The target is holo-[acyl-carrier-protein] synthase from Clostridia.

Target sequence: MIKGLGCDVCAISRMQKALEDSRFTDRFFTEYERGYIGARKNAAQTAAGIFAAKEAFVKALGTGFGPLGTRDIGIRHNEKGAPYYETTEKMLSAMAEAGAIRALLSVSHDGDTAMAVCILDDGA

Starting minibinder: RLVRRLRRALRAGDFAEAFRRFYRVFRRLVEEFDDDDLYSSFRRFYWWFDAFYDDDDDDDDNDDLVEAVVEVFEEFLDRLAAARRRRRRR

A model of the two together, with the target as the first chain:
Amino acid sequence: MIKGLGCDVCAISRMQKALEDSRFTDRFFTEYERGYIGARKNAAQTAAGIFAAKEAFVKALGTGFGPLGTRDIGIRHNEKGAPYYETTEKMLSAMAEAGAIRALLSVSHDGDTAMAVCILDDGA
Amino acid sequence: RLVRRLRRALRAGDFAEAFRRFYRVFRRLVEEFDDDDLYSSFRRFYWWFDAFYDDDDDDDDNDDLVEAVVEVFEEFLDRLAAARRRRRRR
Repeated sequence: MIKGLGCDVCAISRMQKALEDSRFTDRFFTEYERGYIGARKNAAQTAAGIFAAKEAFVKALGTGFGPLGTRDIGIRHNEKGAPYYETTEKMLSAMAEAGAIRALLSVSHDGDTAMAVCILDDGA
Repeated sequence: RLVRRLRRALRAGDFAEAFRRFYRVFRRLVEEFDDDDLYSSFRRFYWWFDAFYDDDDDDDDNDDLVEAVVEVFEEFLDRLAAARRRRRRR
């Protein structure tokens, strides 16, 4: 059963400005994410997608201001470049409170917009 | 008015002071409305603000960062105003 659904968008141009400041990238993204973003031709687009994915996850939890920070929610990419959540213990704990054991992710880009969708699922 | 105060406080380099002044008031309002769009919009503002926050930052070259935070704050205020209009509607 689907236990949560969240989606969000992030302006790529706003992210491009933010990436010019290493303090932002150091505080917002995990070490893995920073390395991945830095290796991309279109770093701002990739980072905006990661930002939107983090927001979509928290929105899907439906907890309002919940306890998770930005670096508590990890995004990785498989060999085909498709994003997925690296579910940490903190994420799994928050998901369990919502009745979920899986978090599904999709990210798309068009123009100046990156969009992410998160579905929380109980595996039934 | 609030945007000008926030912009001025951020440029003065006292992000902690600006954060405390605005955070508690707006968090309370968002909780009273209990509106998912408001939660998301305020959380986005908090994430942008917290990512730029640095009490030790004395660099006056942060104008682009201040404007990014202000833009996200303005987006939140627009949604708050819309939510308040819906609540006043019969």

All structures here are computer models, and every effect on binding is predicted from them rather than measured.

## Step 1: Positions 44 and 48

Problem: What do R44K and W48S, both in binder helix 3, do to the starting design?

Solution: They are predicted to destabilize the complex. Neither version can be placed reliably on the target, so contacts offer no explanation. The starting sequence remains the working design.

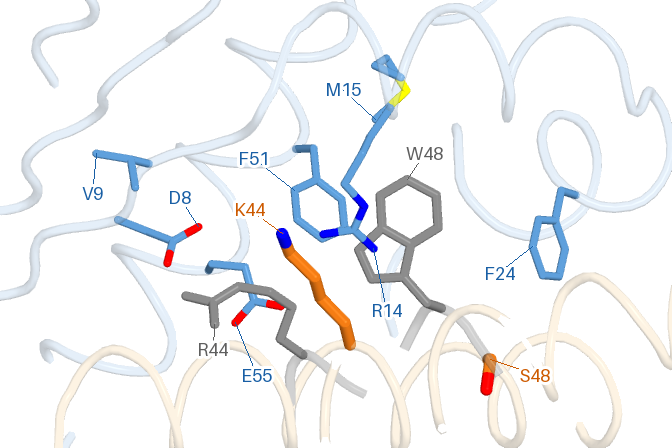
R44K and W48S near target Asp8, Phe24 and Phe51, with old side chains gray, new ones orange and target residues blue. In every panel, a dashed line is a polar contact in that particular model; the description keeps to bonds found in a majority of the models.

## Step 2: Position 68

Problem: What follows from A68V in helix 4?

Solution: This edit is predicted to stabilize the complex and is kept. The binder now takes a well-defined position, with its Val68 against target Arg14 and Lys17. Valine's extra methyl groups probably suit the hydrocarbon stems of those long side chains.

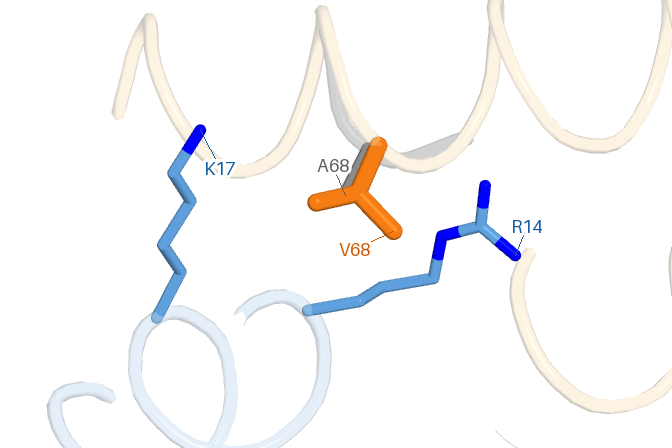
A68V beside target Arg14 and Lys17.

## Step 3: Position 44

Problem: How does helix 3 respond to R44I?

Solution: The edit is predicted to destabilize the complex greatly and is dropped. Binder Arg44 forms a salt bridge with target Asp8 and rests against target Phe51, while the isoleucine variant has no reliable placement. A long, positive side chain seems to matter here, even with target Lys59 nearby.

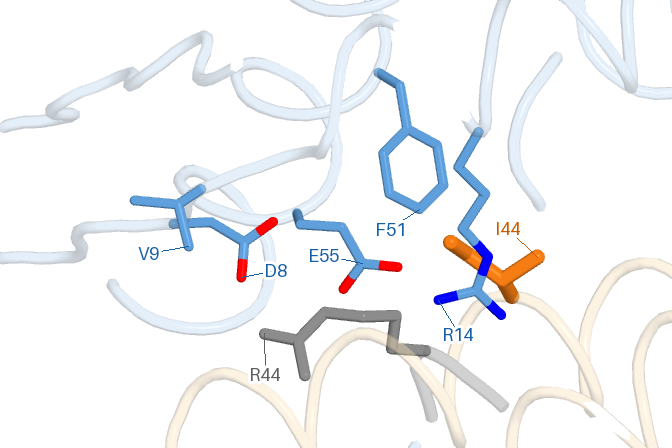
R44I with target Asp8, Phe51 and Glu55.

## Step 4: Positions 42, 44 and 54

Problem: What happens with F42L and R44K in helix 3, plus D54G in the following loop?

Solution: Together they are predicted to stabilize the complex, and all enter the working design. Leu42 preserves the contact with target Phe65. Lys44 keeps the charge, the bridge to target Asp8 and the contact with Phe51, and also meets target Glu55. Gly54 gives up a salt bridge to target Arg27. Elsewhere, binder Phe52 reaches target Ala18 and Phe24 as binder Leu65 leaves Ala18. No single edit can claim the gain.

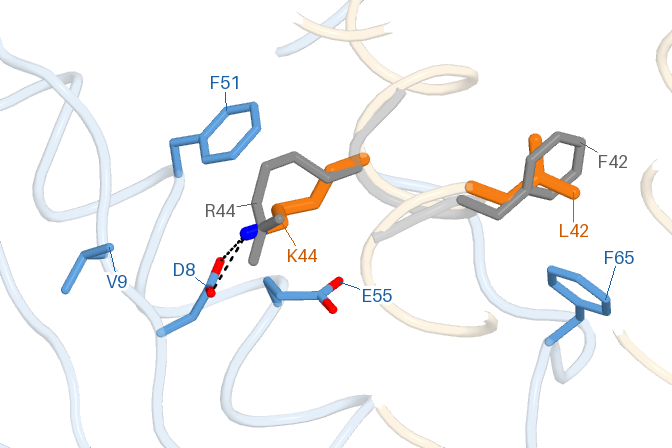
R44K and F42L with target Asp8, Phe51, Glu55 and Phe65.

## Step 5: Positions 60, 61 and 72

Problem: What should we expect from D60P and D61P in the loop, with V72A in helix 4?

Solution: The set is predicted to stabilize the complex and carries forward. Pro60 loses a salt bridge to target Arg23, Pro61 grazes target Asp21 and Arg23, and Ala72 no longer reaches target Arg14. In exchange, binder Asp58 pairs with target Arg27, binder Asp59 makes a backbone hydrogen bond with Arg23, and binder Phe52 meets Asp21. The prolines may stiffen the loop usefully, although helix 3 loses touch with target Phe28 through Ala51 and with target Val58 through Trp47.

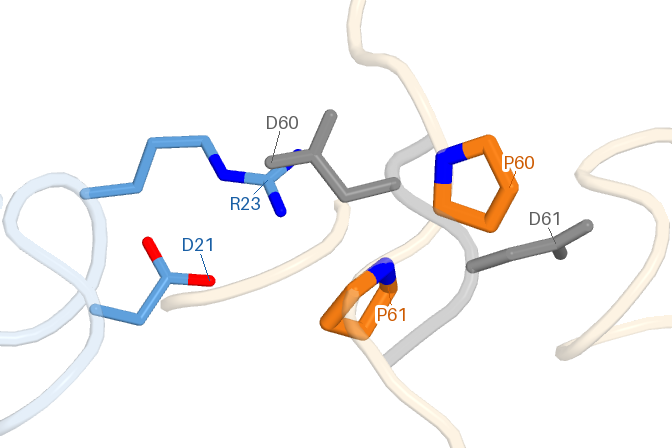
D60P and D61P beside target Asp21 and Arg23.

## Step 6: Positions 31, 52 and 75

Problem: How do E31M in helix 2, F52A in helix 3 and E75P in helix 4 add up?

Solution: Predicted stability is essentially unchanged, and the working design stays. Met31 still meets target Phe65. Ala52 trades packing against target Ala18, Asp21 and Phe24 for a backbone hydrogen bond with target Arg27, and Pro75 loses the bridge to target Arg14. New contacts from binder Trp47, Trp48 and Ala51 may offset these losses.

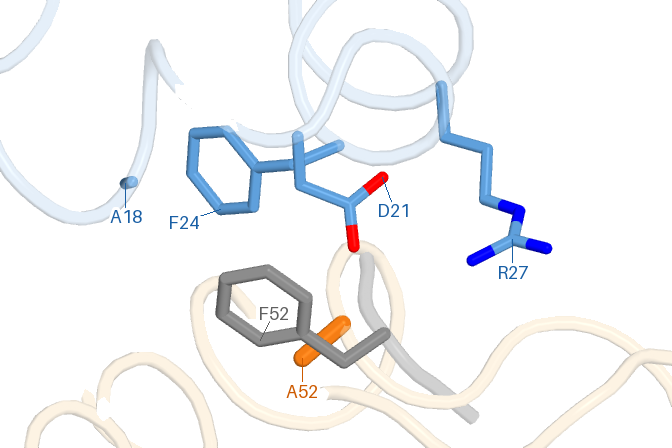
F52A with target Ala18, Asp21, Phe24 and Arg27.

## Step 7: Positions 47, 51 and 68

Problem: What comes of W47Y and A51D in helix 3, with V68Q in helix 4?

Solution: They are predicted to destabilize the complex severely, so none stays. Tyr47 holds target Phe28, Phe51 and Thr70 but lacks tryptophan's reach to Lys54 and Glu55. Asp51 gains a salt bridge to target Arg27 but leaves Phe24, while binder Asp58 loses its own bridge to that arginine. Gln68 only brushes target Arg14 and Lys17. Reduced nonpolar packing is a plausible cause.

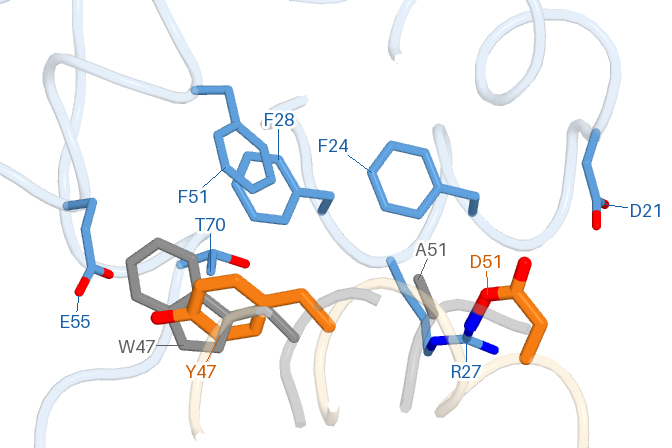
W47Y and A51D among target Phe24, Arg27, Phe28 and Phe51.

## Step 8: Positions 31 and 65

Problem: Where do E31I in helix 2 and L65A in helix 4 take the design?

Solution: The pair is predicted to stabilize the complex and is adopted. Ile31 lies against target Phe65, probably a better partner for that ring than charged glutamate. Ala65 gives up leucine's contacts with target Lys17 and Asp21. Meanwhile binder Trp47 reaches target Val58 and binder Trp48 reaches target Cys10, suggesting that helix 3 sits more snugly.

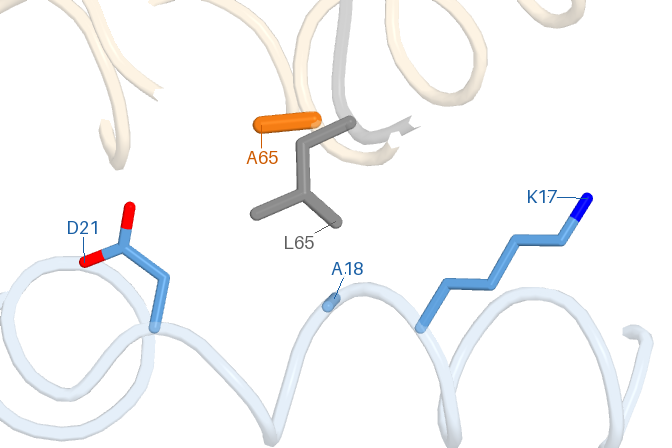
L65A near target Lys17, Ala18 and Asp21.

## Step 9: Positions 31, 48 and 52

Problem: What if I31E in helix 2 accompanies W48A and F52L in helix 3?

Solution: This combination is predicted to destabilize the complex greatly and is discarded. Binder Trp48 spans target Cys10, Arg14, Met15, Ala18, Phe24 and Phe51, whereas alanine just skims Phe24. Leu52 loses target Ala18 and Arg27, and Glu31 hardly meets target Phe65. Emptying the tryptophan's largely nonpolar pocket is a likely contributor.

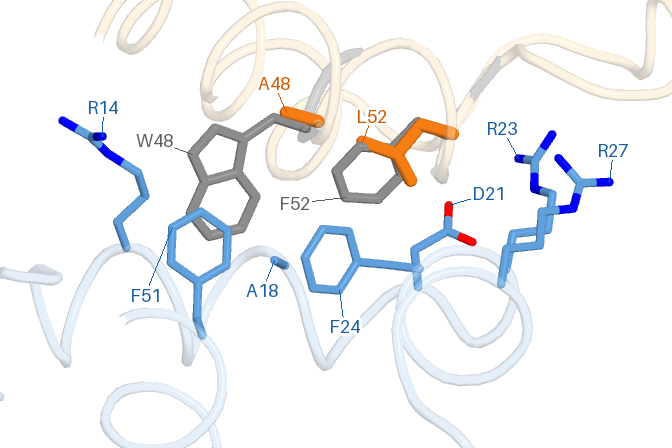
F52L and W48A with target Arg14, Ala18, Phe24 and Phe51.

## Step 10: Positions 44, 51 and 52

Problem: How does helix 3 take K44Y, A51W and F52T?

Solution: These edits are predicted to destabilize the complex sharply and are set aside. The variant has no dependable placement, so only the old contacts guide us. Tyrosine cannot reproduce lysine's salt bridge to target Asp8, tryptophan may crowd alanine's spot beside target Phe24, and threonine offers that ring less surface than phenylalanine.

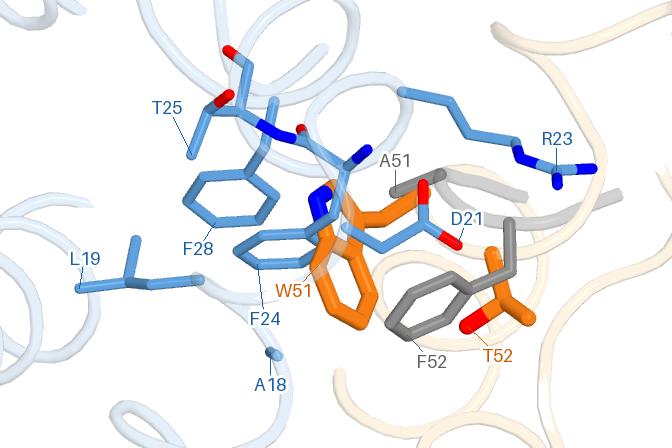
A51W and F52T, laid onto the earlier design's pose, near target Ala18, Phe24 and Phe28.

## Step 11: Positions 40 and 48

Problem: What is the effect of S40H and W48M, both in helix 3?

Solution: They are predicted to destabilize the complex by a wide margin, and neither is kept. His40 retains serine's contacts with target Glu55 and Lys59 and adds a hydrogen bond to target Asp8, but binder Lys44 loses its packing there. Met48 covers only target Phe24 and Phe51, and binder Trp47 slips off Phe51. Methionine may be too slender to replace a broad ring, though histidine could share the blame.

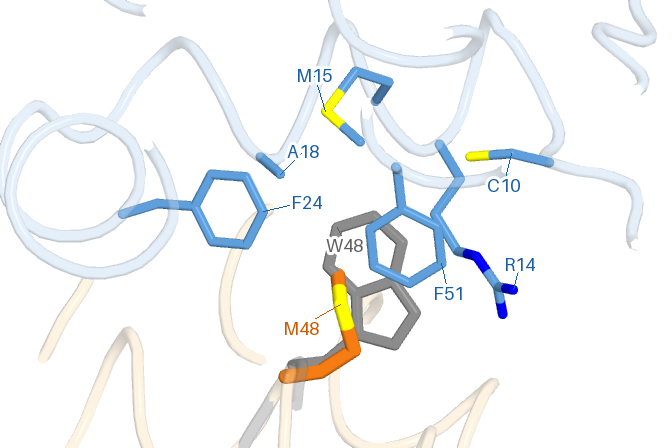
W48M among target Cys10, Met15, Phe24 and Phe51.

## Step 12: Positions 31, 52 and 61

Problem: What about I31N in helix 2, F52Y in helix 3 and P61D in the loop?

Solution: The trio is predicted to destabilize the complex, so the working design stands. Asn31 scarcely reaches target Phe65. Tyr52 keeps phenylalanine's packing but loses the backbone hydrogen bond with target Arg27, and Asp61 loses proline's light touch on target Asp21 and Arg23. Binder Trp48 also leaves target Cys10. Several modest losses may be accumulating.

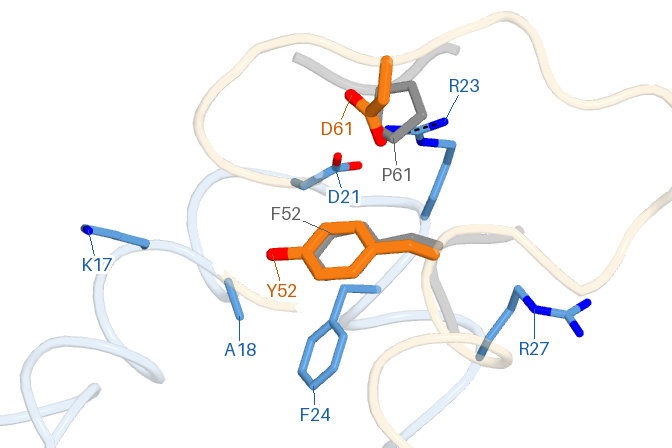
F52Y and P61D with target Asp21, Arg23, Phe24 and Arg27.

## Step 13: Positions 54 and 75

Problem: What do G54R in the loop and E75D in helix 4 bring?

Solution: They are predicted to stabilize the complex and join the working design. Arg54 lies along target Arg27, which glycine hardly reaches, and Asp75 preserves the bridge to target Arg14. New salt bridges link binder Asp57 to target Arg27 and binder Glu71 to target Lys17. These, with the added packing, may outweigh repulsion between the arginines.

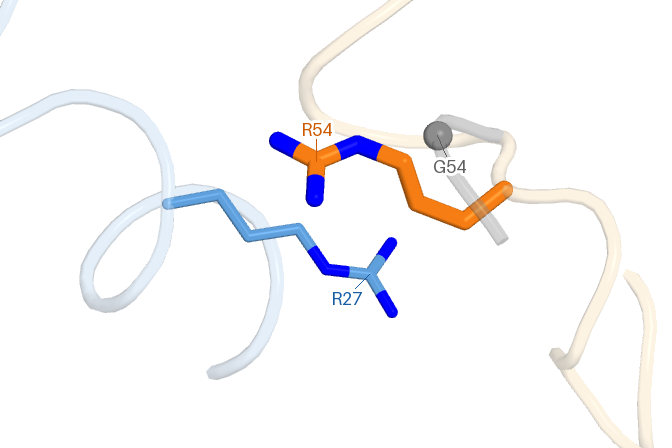
G54R beside target Arg27.

## Step 14: Positions 21, 37 and 39

Problem: How does the design fare with R21S in helix 2, plus D37E and Y39E in helix 3?

Solution: The edits are predicted to destabilize the complex and are left behind. Position 21 has no lasting target contact either way, Glu37 gains a bridge to target Lys59, and Glu39 still meets target Gly64 and Phe65. The contacts do not explain the decline, though glutamate may suit that ring less than tyrosine does.

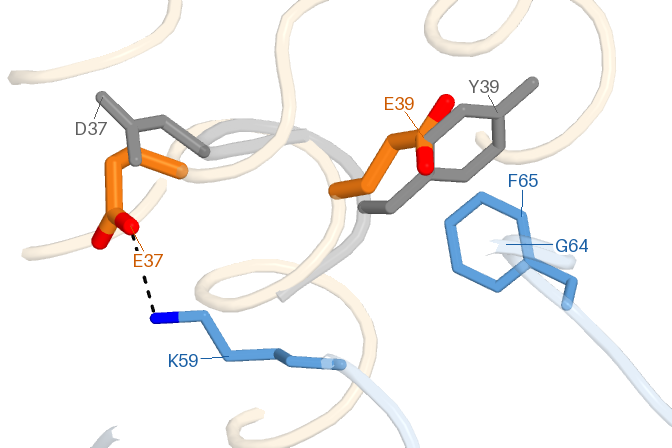
Y39E and D37E with target Lys59, Gly64 and Phe65.

## Step 15: Positions 36 and 50

Problem: What results from D36R and D50E, toward opposite ends of helix 3?

Solution: This pair is predicted to destabilize the complex and is dropped. Arg36 adds a hydrogen bond to the backbone of target Leu5, while Glu50, like aspartate, only grazes target Arg27. Binder Arg54 now sits near target Arg71, so repulsion is one possible cause.

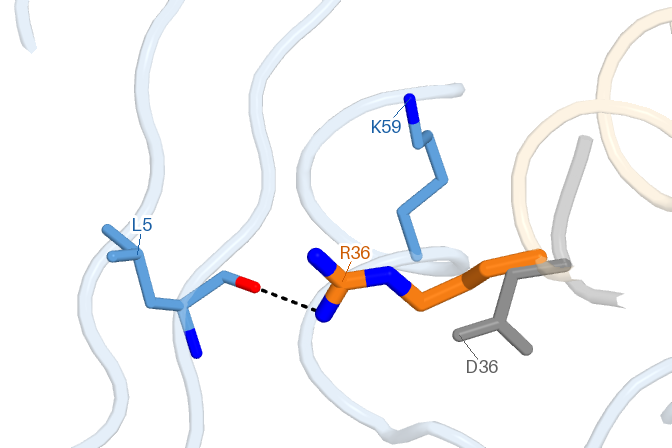
D36R with target Leu5 and Lys59.

## Step 16: Positions 31, 48 and 61

Problem: What happens when I31A in helix 2 joins W48Q in helix 3 and P61E in the loop?

Solution: Together they are predicted to destabilize the complex heavily, and none is retained. The binder can no longer be placed with confidence. Alanine presumably offers target Phe65 less surface, and polar glutamine seems a poor filling for the tryptophan's pocket. Losing proline may also loosen the loop near target Arg23.

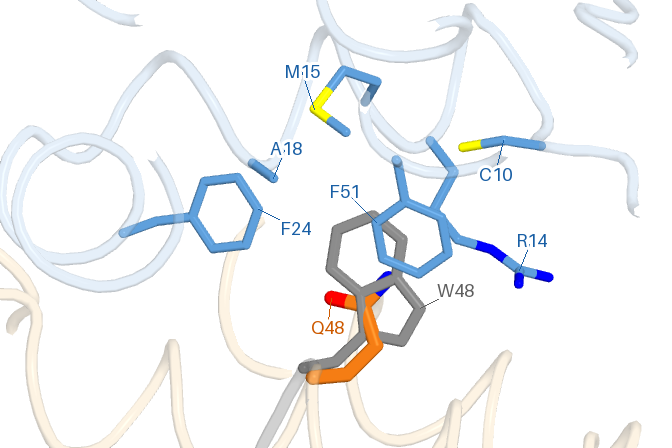
W48Q, laid onto the earlier design's pose, among target Cys10, Met15, Phe24 and Phe51.

## Step 17: Positions 1, 59 and 62

Problem: What do R1G at the binder's amino terminus and the loop edits D59E and N62D do?

Solution: They are predicted to stabilize the complex and are kept. Position 1 makes no stable contact, Glu59 preserves the backbone hydrogen bond with target Arg23, and Asp62 loses a faint touch on target Glu20. Binder Ala51 gains target Phe28, while binder Asp64 leaves target Lys17. These small shifts do not clearly account for the gain.

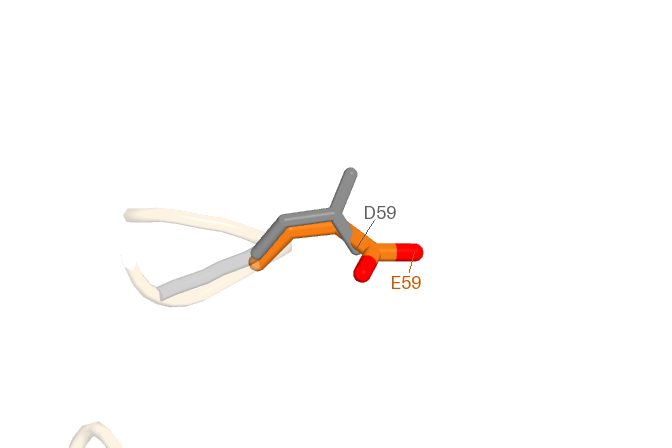
D59E, with no target residue close enough to be drawn.

## What the target wants

The working design after step 17 is the best overall, and is predicted to form a far more stable complex than the starting sequence.

Final minibinder: GLVRRLRRALRAGDFAEAFRRFYRVFRRLVIEFDDDDLYSSLRKFYWWFDAFYRDDDDEPPDDDAVEVVVEAFEDFLDRLAAARRRRRRR

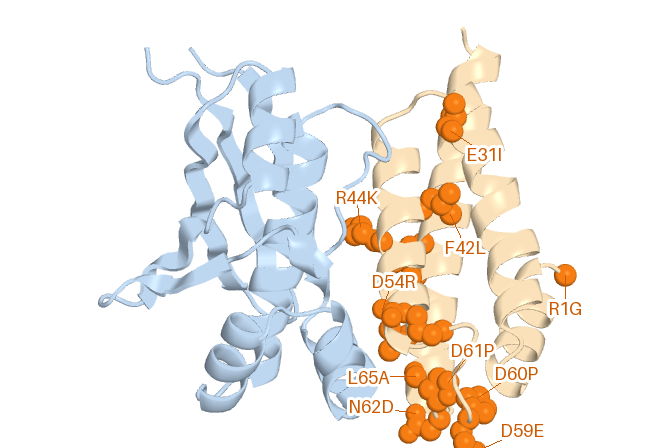
The whole final complex, with the target pale blue, the binder pale orange and side chains that differ from the start as orange spheres.

The predictions favor an interface built around binder helix 3. Trp48 fills the pocket lined by target Cys10, Met15, Ala18, Phe24 and Phe51, while Trp47 covers the neighboring surface around target Phe28 and Val58. Every variant replacing either tryptophan fares worse, though always alongside other edits. Position 44 favors lysine or arginine facing target Asp8, and binder Ser40 and Arg43 supply polar partners for target Glu55.

Around this center, the models favor valine at 68 against target Arg14 and Lys17, the only gain traced to a single edit. Grouped edits suggest a small side chain at 51, and nonpolar or aromatic ones at 31, 39 and 42 around target Phe65. Binder Phe52 adds packing but may be dispensable. At the rim, binder Asp57, Glu71 and Asp75 complement the target's positive Arg14, Lys17, Arg23 and Arg27, and prolines at 60 and 61 may steady the loop.

The predictions argue against shrinking the tryptophans, removing the charge at 44 and, less certainly, putting bulk or charge at 51 or polar groups at 31 and 68. An added salt bridge or hydrogen bond does not guarantee better predicted binding, particularly when the central packing suffers.